# A minibinder against a fimbrial protein

A tryptophan is the most distinctive residue of this site on the target, a fimbrial protein. It sits in a loop next to a lysine, near strands that carry valines, a threonine and arginines. The binder is a helical protein of 73 residues. All structures and effects described here come from computational prediction, and none has been confirmed by experiment.

Target sequence: MKQKKRVSMTTAFYVVALSLPFFSEMTMANMSVYPMELNVDRSGAAQIKVASKTDDIQFIRVRQKKILNPGTAQEKEIDVASWKEGGVVVTPEKFALAAGAMRVVRLVSLIPPKKETTWRVYFEGVKQPDSIIPGKAETPAAMATLGVNVIWGALVHIAPEENVISLSIDPRRGTLKNRGTLRVPLREIGICDAVSSCKWIKEDATIYPDTERKLKTLTMKQGQKYKFRYFNWVNKTAEEADLPVVQ

Starting binder: MTKIEVGDAIVRLLALMDNPDDPDFIKDVAILMQYIKDNGGNVNAQEIAQKYKNGEIDFEDFGVDLLLQLRKL

Folding the sequences together gives this model.
Amino acid sequence: MKQKKRVSMTTAFYVVALSLPFFSEMTMANMSVYPMELNVDRSGAAQIKVASKTDDIQFIRVRQKKILNPGTAQEKEIDVASWKEGGVVVTPEKFALAAGAMRVVRLVSLIPPKKETTWRVYFEGVKQPDSIIPGKAETPAAMATLGVNVIWGALVHIAPEENVISLSIDPRRGTLKNRGTLRVPLREIGICDAVSSCKWIKEDATIYPDTERKLKTLTMKQGQKYKFRYFNWVNKTAEEADLPVVQ
Amino acid sequence: MTKIEVGDAIVRLLALMDNPDDPDFIKDVAILMQYIKDNGGNVNAQEIAQKYKNGEIDFEDFGVDLLLQLRKL
Repeated sequence: MKQKKRVSMTTAFYVVALSLPFFSEMTMANMSVYPMELNVDRSGAAQIKVASKTDDIQFIRVRQKKILNPGTAQEKEIDVASWKEGGVVVTPEKFALAAGAMRVVRLVSLIPPKKETTWRVYFEGVKQPDSIIPGKAETPAAMATLGVNVIWGALVHIAPEENVISLSIDPRRGTLKNRGTLRVPLREIGICDAVSSCKWIKEDATIYPDTERKLKTLTMKQGQKYKFRYFNWVNKTAEEADLPVVQ
Repeated sequence: MTKIEVGDAIVRLLALMDNPDDPDFIKDVAILMQYIKDNGGNVNAQEIAQKYKNGEIDFEDFGVDLLLQLRKL
């Protein structure tokens, strides 16, 4: 009596068995956060989606830090009181995230700042509330069955009370200075002669309020006038303006 | 109450939204609605209550709507 069933099933099991070890060695983050960069516009509201990537319930805590001198070598994150210091109200600030679930986290700018502020909003998996107490062990991310406990930090920009674009060249320092209220995502500088004809060169930089950035491509000459092209994130339009030399 | 004090009360409400039977929650809702009305805010309590009853908003949406109304004051 031939054992045809045994040979066929042995071959199928071998192929299936070989594929399973590669799957089990994959390490995935315990959650996803989207978007990872966003604006709280003049409506004062924005949302971040947090999706579970594990088969286990998680407890998520949300925190924010202010970014000082963004886009410069002096960039630094600080702990400050959040919404009162030009940040956001975050709701919920902590929540249970069921396996496979998604939670919408709301951001509200209650007191808009005088100048645009930049924050990092952190999402962290923690143990249930009694494990949040200092000195209690958290569930180690490396010991999670299907995920690594990753801290996600979304970049959040907060619209000011008034929108002012004010970019200028400091000729002594060779820098672009922003004295306005909005960050300037600079794209091009126009070198303009007396006949209103401009040659446009690339100058990719985002210059935040009260910061400066070194000019990378422009060589200044006496008697030239300059313009710049940038994206106005509040108006959602590409715009062009005069680029004065101040000093 | 100042805008900051009212803002703090709303933030407390959002932190208590999982326990809306708390007497502090109920008291703070009543105070905030009256404060917004007294300061010329456009709070349509009937519209908000109807949306909540119809399942069109949740309690978090209600609190965020209060924050956005306060922002305008």

Binder helix 1 starts against the target's Trp83, Lys84, Val89 and Thr91. Helix 4 runs from the target's Arg103 and Arg106, across Val108, to the loops around Gly44 and Leu110. Each mutant is built on the running best and carries several substitutions, so the reasons offered are inferences.

## 1. L14H, E60S, V64A

Binder Leu14 rests on the target's Thr91. Glu60 hydrogen-bonds to that threonine and forms a salt bridge with Arg103, while Val64 lies against the target's Arg106 and Val108.

In terms of predicted binding, these substitutions make the binder far inferior to the running best. His14 reaches the target's Val89, Thr91 and Glu93, but Ser60 only grazes the surface and Ala64 loses Val108. The missing charge and reduced nonpolar bulk probably outweigh the additions.

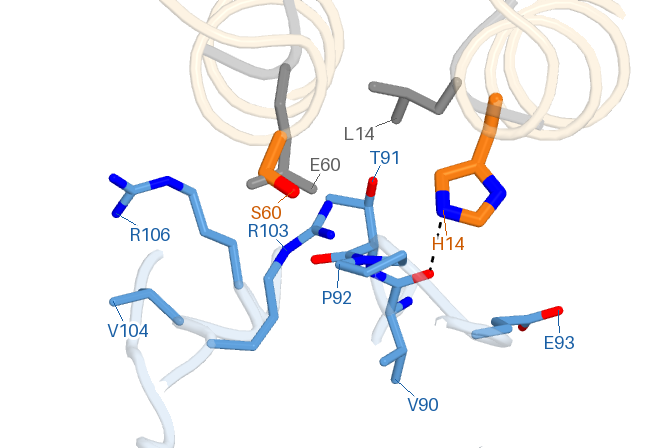
E60S and L14H near the target's Thr91, Glu93 and Arg103, with old side chains gray, new ones orange and target residues blue. Only one of the repeated predictions is pictured each time, with dashes for its possible hydrogen bonds; the text counts only contacts that most of the models share.

## 2. D8E, A45L, L73E

Binder Asp8 lies against the target's Trp83 and pairs with Lys84. The binder's own Ala45, in helix 3, and its terminal Leu73 have no steady target contact.

Scoring this mutant suggests better binding, and it becomes the running best, with all three substitutions carried forward. Glu8 keeps both interactions and now also nestles against Lys84, perhaps thanks to its extra methylene. Binder Glu60 loses its hydrogen bond to Thr91. Leu45 and Glu73 stay clear of the target, though indirect contributions are possible.

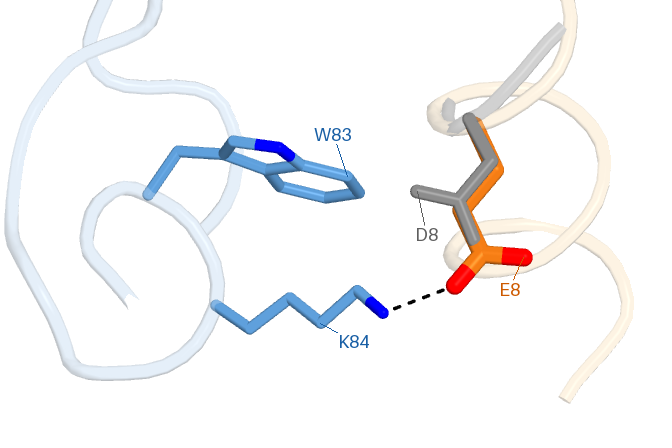
D8E beside the target's Trp83 and Lys84.

## 3. I4F, L14N, L70W

Binder Ile4 touches the target's Lys84 and Ile111, Leu14 touches Thr91, and Leu70 touches Leu110.

This mutant is a drop, predicted to bind the target worse. Phe4 adds contact with Trp83, Asn14 hydrogen-bonds to Thr91, and Trp70 stays on Leu110. However, binder Val64 loses the target's Val108, and Leu68 loses the target's Gly44 and Ala45. The bulky rings may keep helix 4 from seating closely.

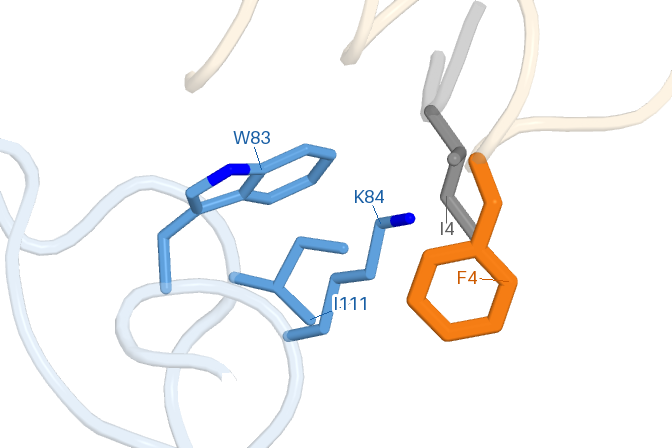
I4F with the target's Trp83, Lys84 and Ile111.

## 4. I4Q, E8W, V64P

Binder Ile4 and Glu8 both meet the target's Lys84, with Glu8 supplying the salt bridge and touching Trp83. Val64 covers the target's Arg106 and Val108.

If you make these substitutions, predicted binding goes down sharply. The binder cannot be placed reliably, so its new contacts are unknown. Proline lacks the backbone NH that a helix needs and may distort helix 4, while tryptophan cannot replace the charge of Glu8.

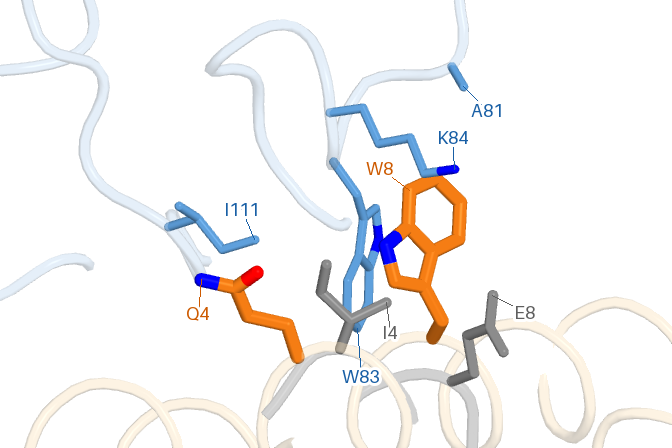
E8W and I4Q near the target's Trp83, Lys84 and Ile111.

## 5. I4V, L67Y, L70F

Binder Ile4 sits by the target's Lys84 and Ile111. In helix 4, Leu67 spans the target's Val89 and Val108, and Leu70 meets Leu110.

The computed affinity of this mutant comes out far behind the running best. No trustworthy arrangement of the complex emerges. Rigid aromatic rings may fit this aliphatic patch less well than leucines do.

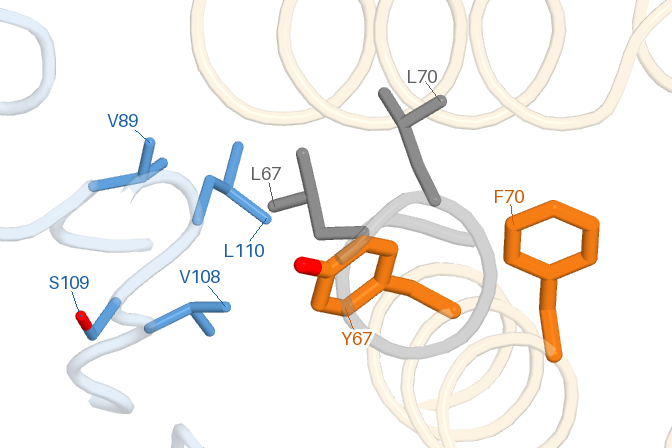
L67Y and L70F by the target's Val89, Val108 and Leu110.

## 6. E8Q, E60S, R71K

Binder Glu8 pairs with the target's Lys84, and Glu60 with Arg103. Binder Arg71 hydrogen-bonds to the target backbone at Arg42 and Ser109 and to the Ser109 side chain, and lies against Gly44 and Pro112.

This mutant vs. the running best: predicted to be much weaker. Its placement is uncertain. Both acidic groups are gone, and lysine, although still positive, lacks the broad guanidinium group that lets arginine reach several acceptors at once.

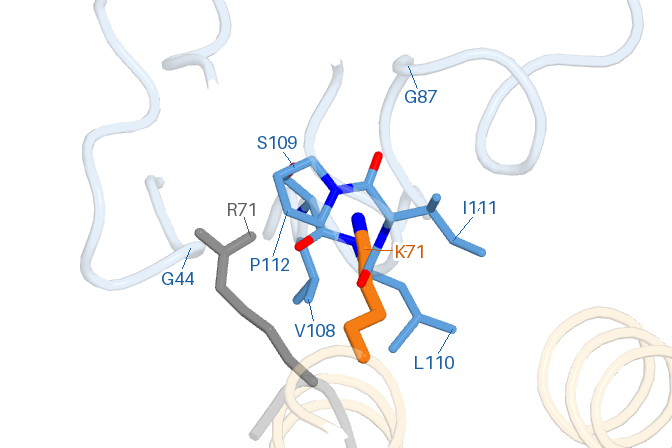
R71K, laid onto the earlier design's pose, near the target's Gly44, Ser109 and Pro112.

## 7. G7F, L14S, L67F

Binder Gly7 just brushes the target's Trp83 and Leu110. Leu14 rests on Thr91, and Leu67 on the target's Val89 and Val108.

For binding the target, these substitutions presumably leave the binder far inferior to the running best. The modelled complex is too uncertain to interpret. The new phenylalanines could crowd the space between the helices and the target, while serine gives up nonpolar surface.

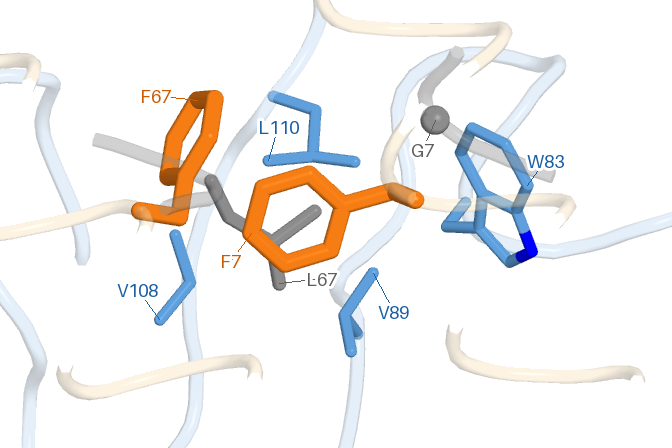
L67F and G7F among the target's Trp83, Val89, Val108 and Leu110.

## 8. I4V, E8H, L68V

Binder Ile4 contacts the target's Lys84 and Ile111, and Glu8 contacts Trp83 and Lys84. Leu68 lies over the target's Gly44 and Ala45.

Scoring suggests much poorer binding. Val4 only skims its neighbors, His8 keeps Trp83 but loses Lys84, and Val68 touches Val108 instead of Gly44 and Ala45. Shorter reach and the lost salt bridge are plausible causes.

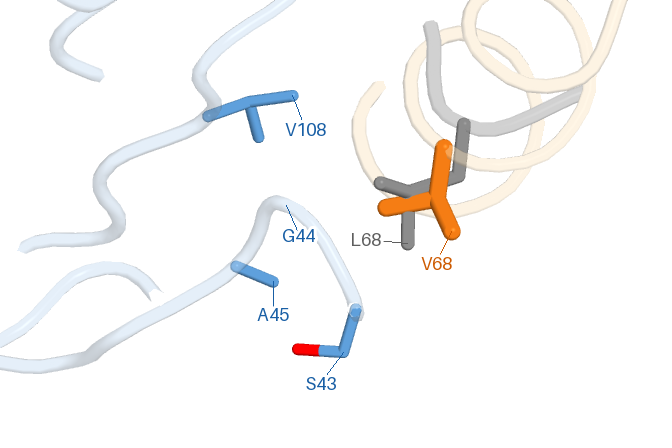
L68V beside the target's Gly44, Ala45 and Val108.

## 9. G7S, E8S, R71N

Binder Gly7 lies near the target's Trp83, Glu8 bridges to Lys84, and Arg71 links the target's Arg42 and Ser109 loops.

This mutant is a drop, expected to bind far worse. It finds no dependable position on the target. Ser8 has no charge to offer Lys84, and Asn71 is probably too short to span the loops.

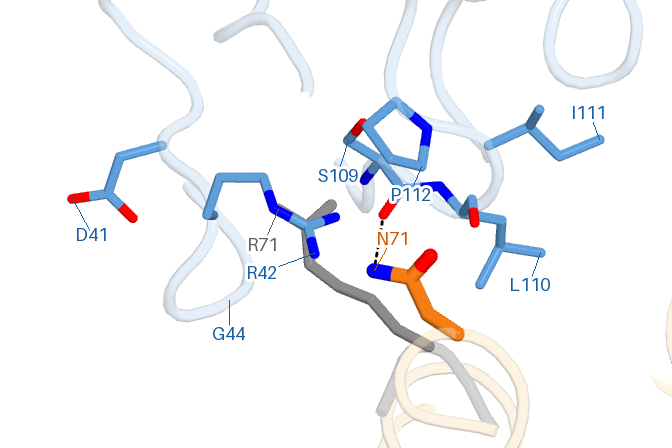
R71N with the target's Arg42, Gly44, Ser109 and Pro112.

## 10. I4E, N19V, V64I

Binder Ile4 touches the target's Lys84 and Ile111, and Val64 touches Arg106 and Val108. Asn19, in a binder loop, has no lasting contact.

With these substitutions, modelled binding goes down steeply. Glu4 loses Ile111 and forms no salt bridge with the nearby Lys84. Ile64 keeps its partners and adds Thr91, and Val19 stays off the target. Lost packing at position 4 may contribute, but the contacts do not explain so large a fall.

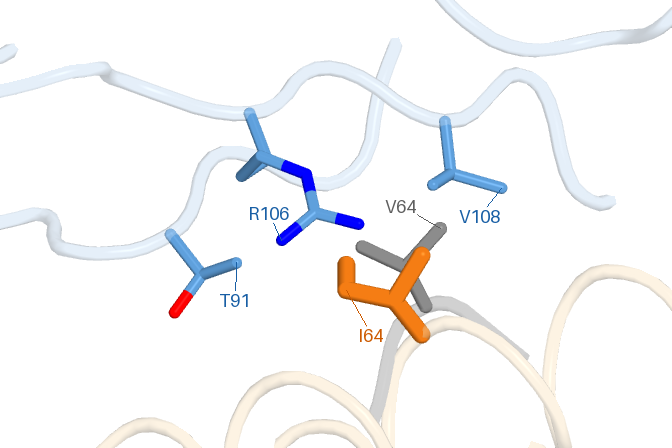
V64I against the target's Thr91, Arg106 and Val108.

## 11. I4N, E60Q, R71K

Binder Ile4 meets the target's Lys84 and Ile111, Glu60 pairs with Arg103, and Arg71 bonds to Arg42 and Ser109.

The predicted affinity, set against the running best, comes out far behind. The binder shifts and Asn4 leaves the target. Gln60 trades the salt bridge for hydrogen bonds to the target backbone at Thr91 and Val104. Lys71 holds the Ser109 backbone and Pro112 but misses Arg42. Binder Leu67 and Leu70 lose Val108 and Leu110, respectively, so the new hydrogen bonds seem a poor exchange.

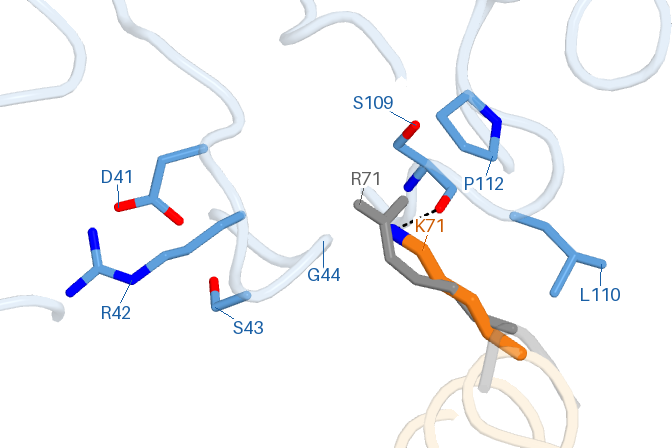
R71K near the target's Arg42, Ser109 and Pro112.

## 12. D61E, L70I, R71Q

Binder Asp61 forms a salt bridge with the target's Arg106, Leu70 rests on Leu110, and Arg71 ties into the Arg42 and Ser109 loops.

Against the running best, this mutant is computed to be much weaker. Glu61 and Ile70 preserve their predecessors' contacts, whereas Gln71 merely leans on Leu110. Its missing hydrogen bonds are the likeliest cause.

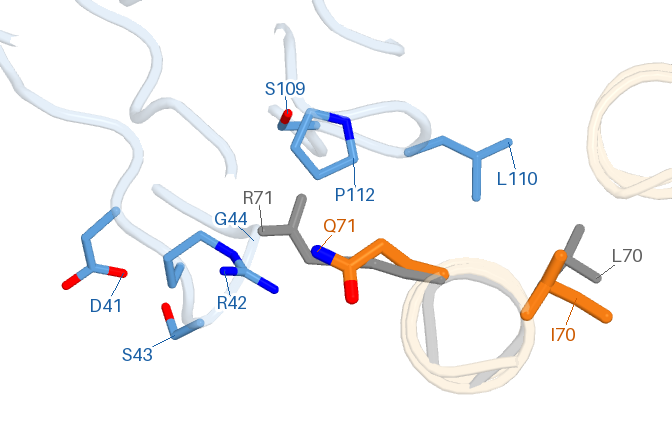
R71Q and L70I by the target's Arg42, Ser109 and Leu110.

## 13. D58S, G63A, L70E

Binder Asp58, in a loop, pairs with the target's Arg106. Gly63 has no steady target contact, and Leu70 covers the target's Leu110.

In predicted binding, these substitutions make the binder far inferior to the running best. Where it sits is unclear. Ser58 removes a charge partner for Arg106, and Glu70 would put a carboxylate against a hydrophobic side chain, either of which could be costly.

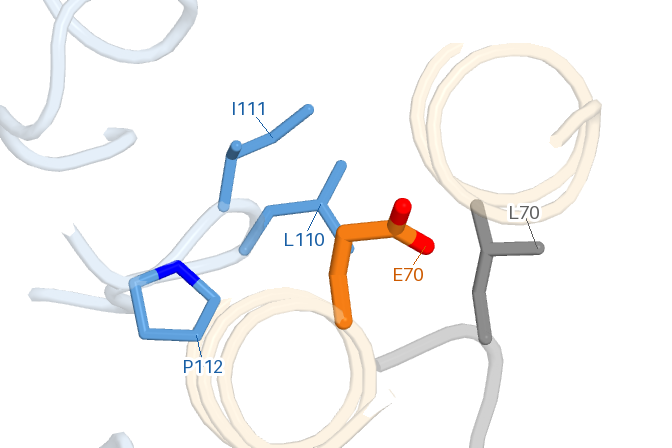
L70E, laid onto the earlier design's pose, beside the target's Leu110, Ile111 and Pro112.

## 14. N19R, D28N, N54D

Binder Asn19 is in a loop, Asp28 in helix 2 and Asn54 in helix 3. None touches the target consistently.

Scoring suggests better binding, so this mutant becomes the running best and all three substitutions are kept. The new residues also stay off the target, leaving the gain unexplained by their contacts. An effect on the binder's fold or charge distribution is conceivable.

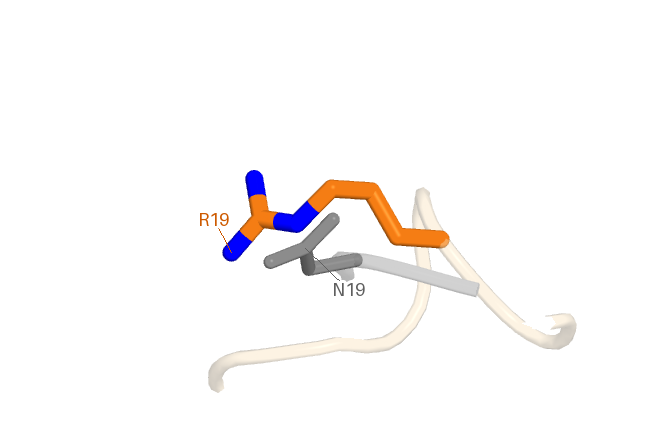
N19R, with the old binder laid onto the new pose and no target residue close enough to draw.

## 15. V11I, E60Y, R71Q

Binder Val11 sits against the target's Trp83 and Val89. Glu60 now pairs with both Arg103 and Arg106, and Arg71 retains its hydrogen bonds to Arg42 and Ser109.

This mutant is a drop, predicted to bind far worse. Ile11 keeps the same partners, but Tyr60 rests on the target's Pro92 and Gln71 on Leu110, while binder Leu67 loses Val108. Losing polar anchors at both ends of helix 4 probably loosens it.

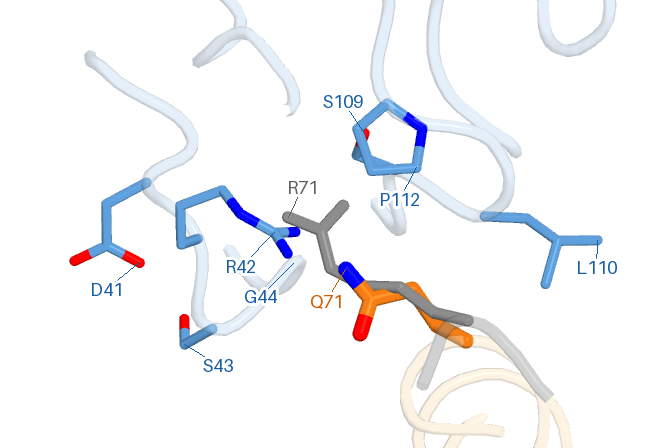
R71Q near the target's Arg42, Ser109 and Leu110.

## 16. I4K, G7N, E60L

Binder Ile4 lightly contacts the target's Trp83, Lys84 and Ile111, and Gly7 grazes Trp83 and Leu110. Glu60 bridges the target's Arg103 and Arg106.

If you make these substitutions, expected binding goes down a long way. Lys4 and Asn7 make no stable contact, and Leu60 touches Thr91. Binder Leu14 loses that threonine, and Leu67 loses both target valines. A nonpolar residue at position 60 apparently cannot stand in for the salt bridges.

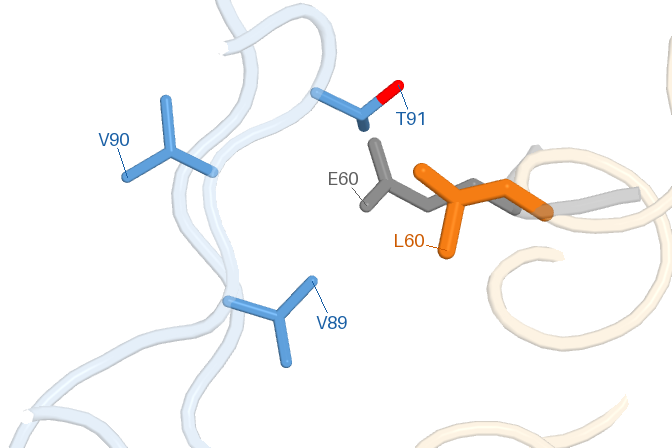
E60L, with the old binder laid onto the new pose, near the target's Val89, Val90 and Thr91.

## The final design

The best design overall is mutant 14, which carries D8E, N19R, D28N, A45L, N54D and L73E. It is predicted to bind far better than the start, with a confidently modelled interface.

Final binder: MTKIEVGEAIVRLLALMDRPDDPDFIKNVAILMQYIKDNGGNVNLQEIAQKYKDGEIDFEDFGVDLLLQLRKE

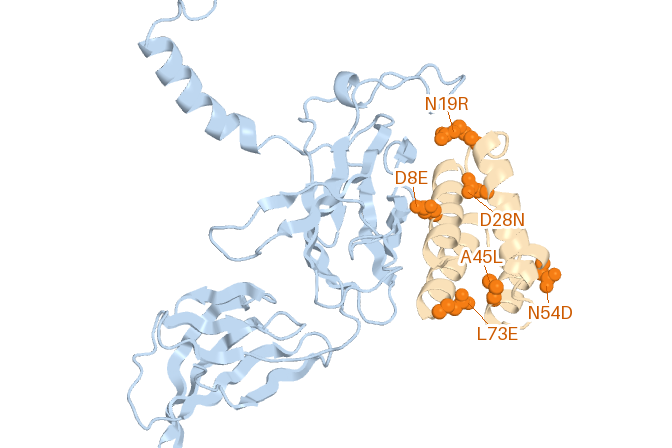
The final complex, with the target pale blue, the binder pale orange and side chains that differ from the start as orange spheres.

## What this target wants

No substitution is tested alone, but the predictions favor a nonpolar center with charged anchors around it. Binder Arg71 supplies hydrogen bonds to the target's Arg42 and Ser109 loops. Glu60 and Asp61 answer the target's basic Arg103 and Arg106, and Glu8 pairs with Lys84 beside Trp83.

Between the anchors, the predictions favor medium-sized aliphatic side chains. Binder Val11 meets the target's Trp83 and Val89, Leu14 meets Thr91, and Val64 meets Arg106. Leu67, Leu68 and Leu70 together cover the target's Val89, Val108, Gly44, Ala45 and Leu110. Ile4 and Gly7 are best left as they are.

The predictions argue against replacing Arg71, even with lysine, and against removing the acid at position 8 or 60. They also disfavor aromatic rings at 67 or 70, proline within helix 4 and a charge facing the target's Leu110. Positions away from the interface remain worth exploring, since changes there can improve predicted binding.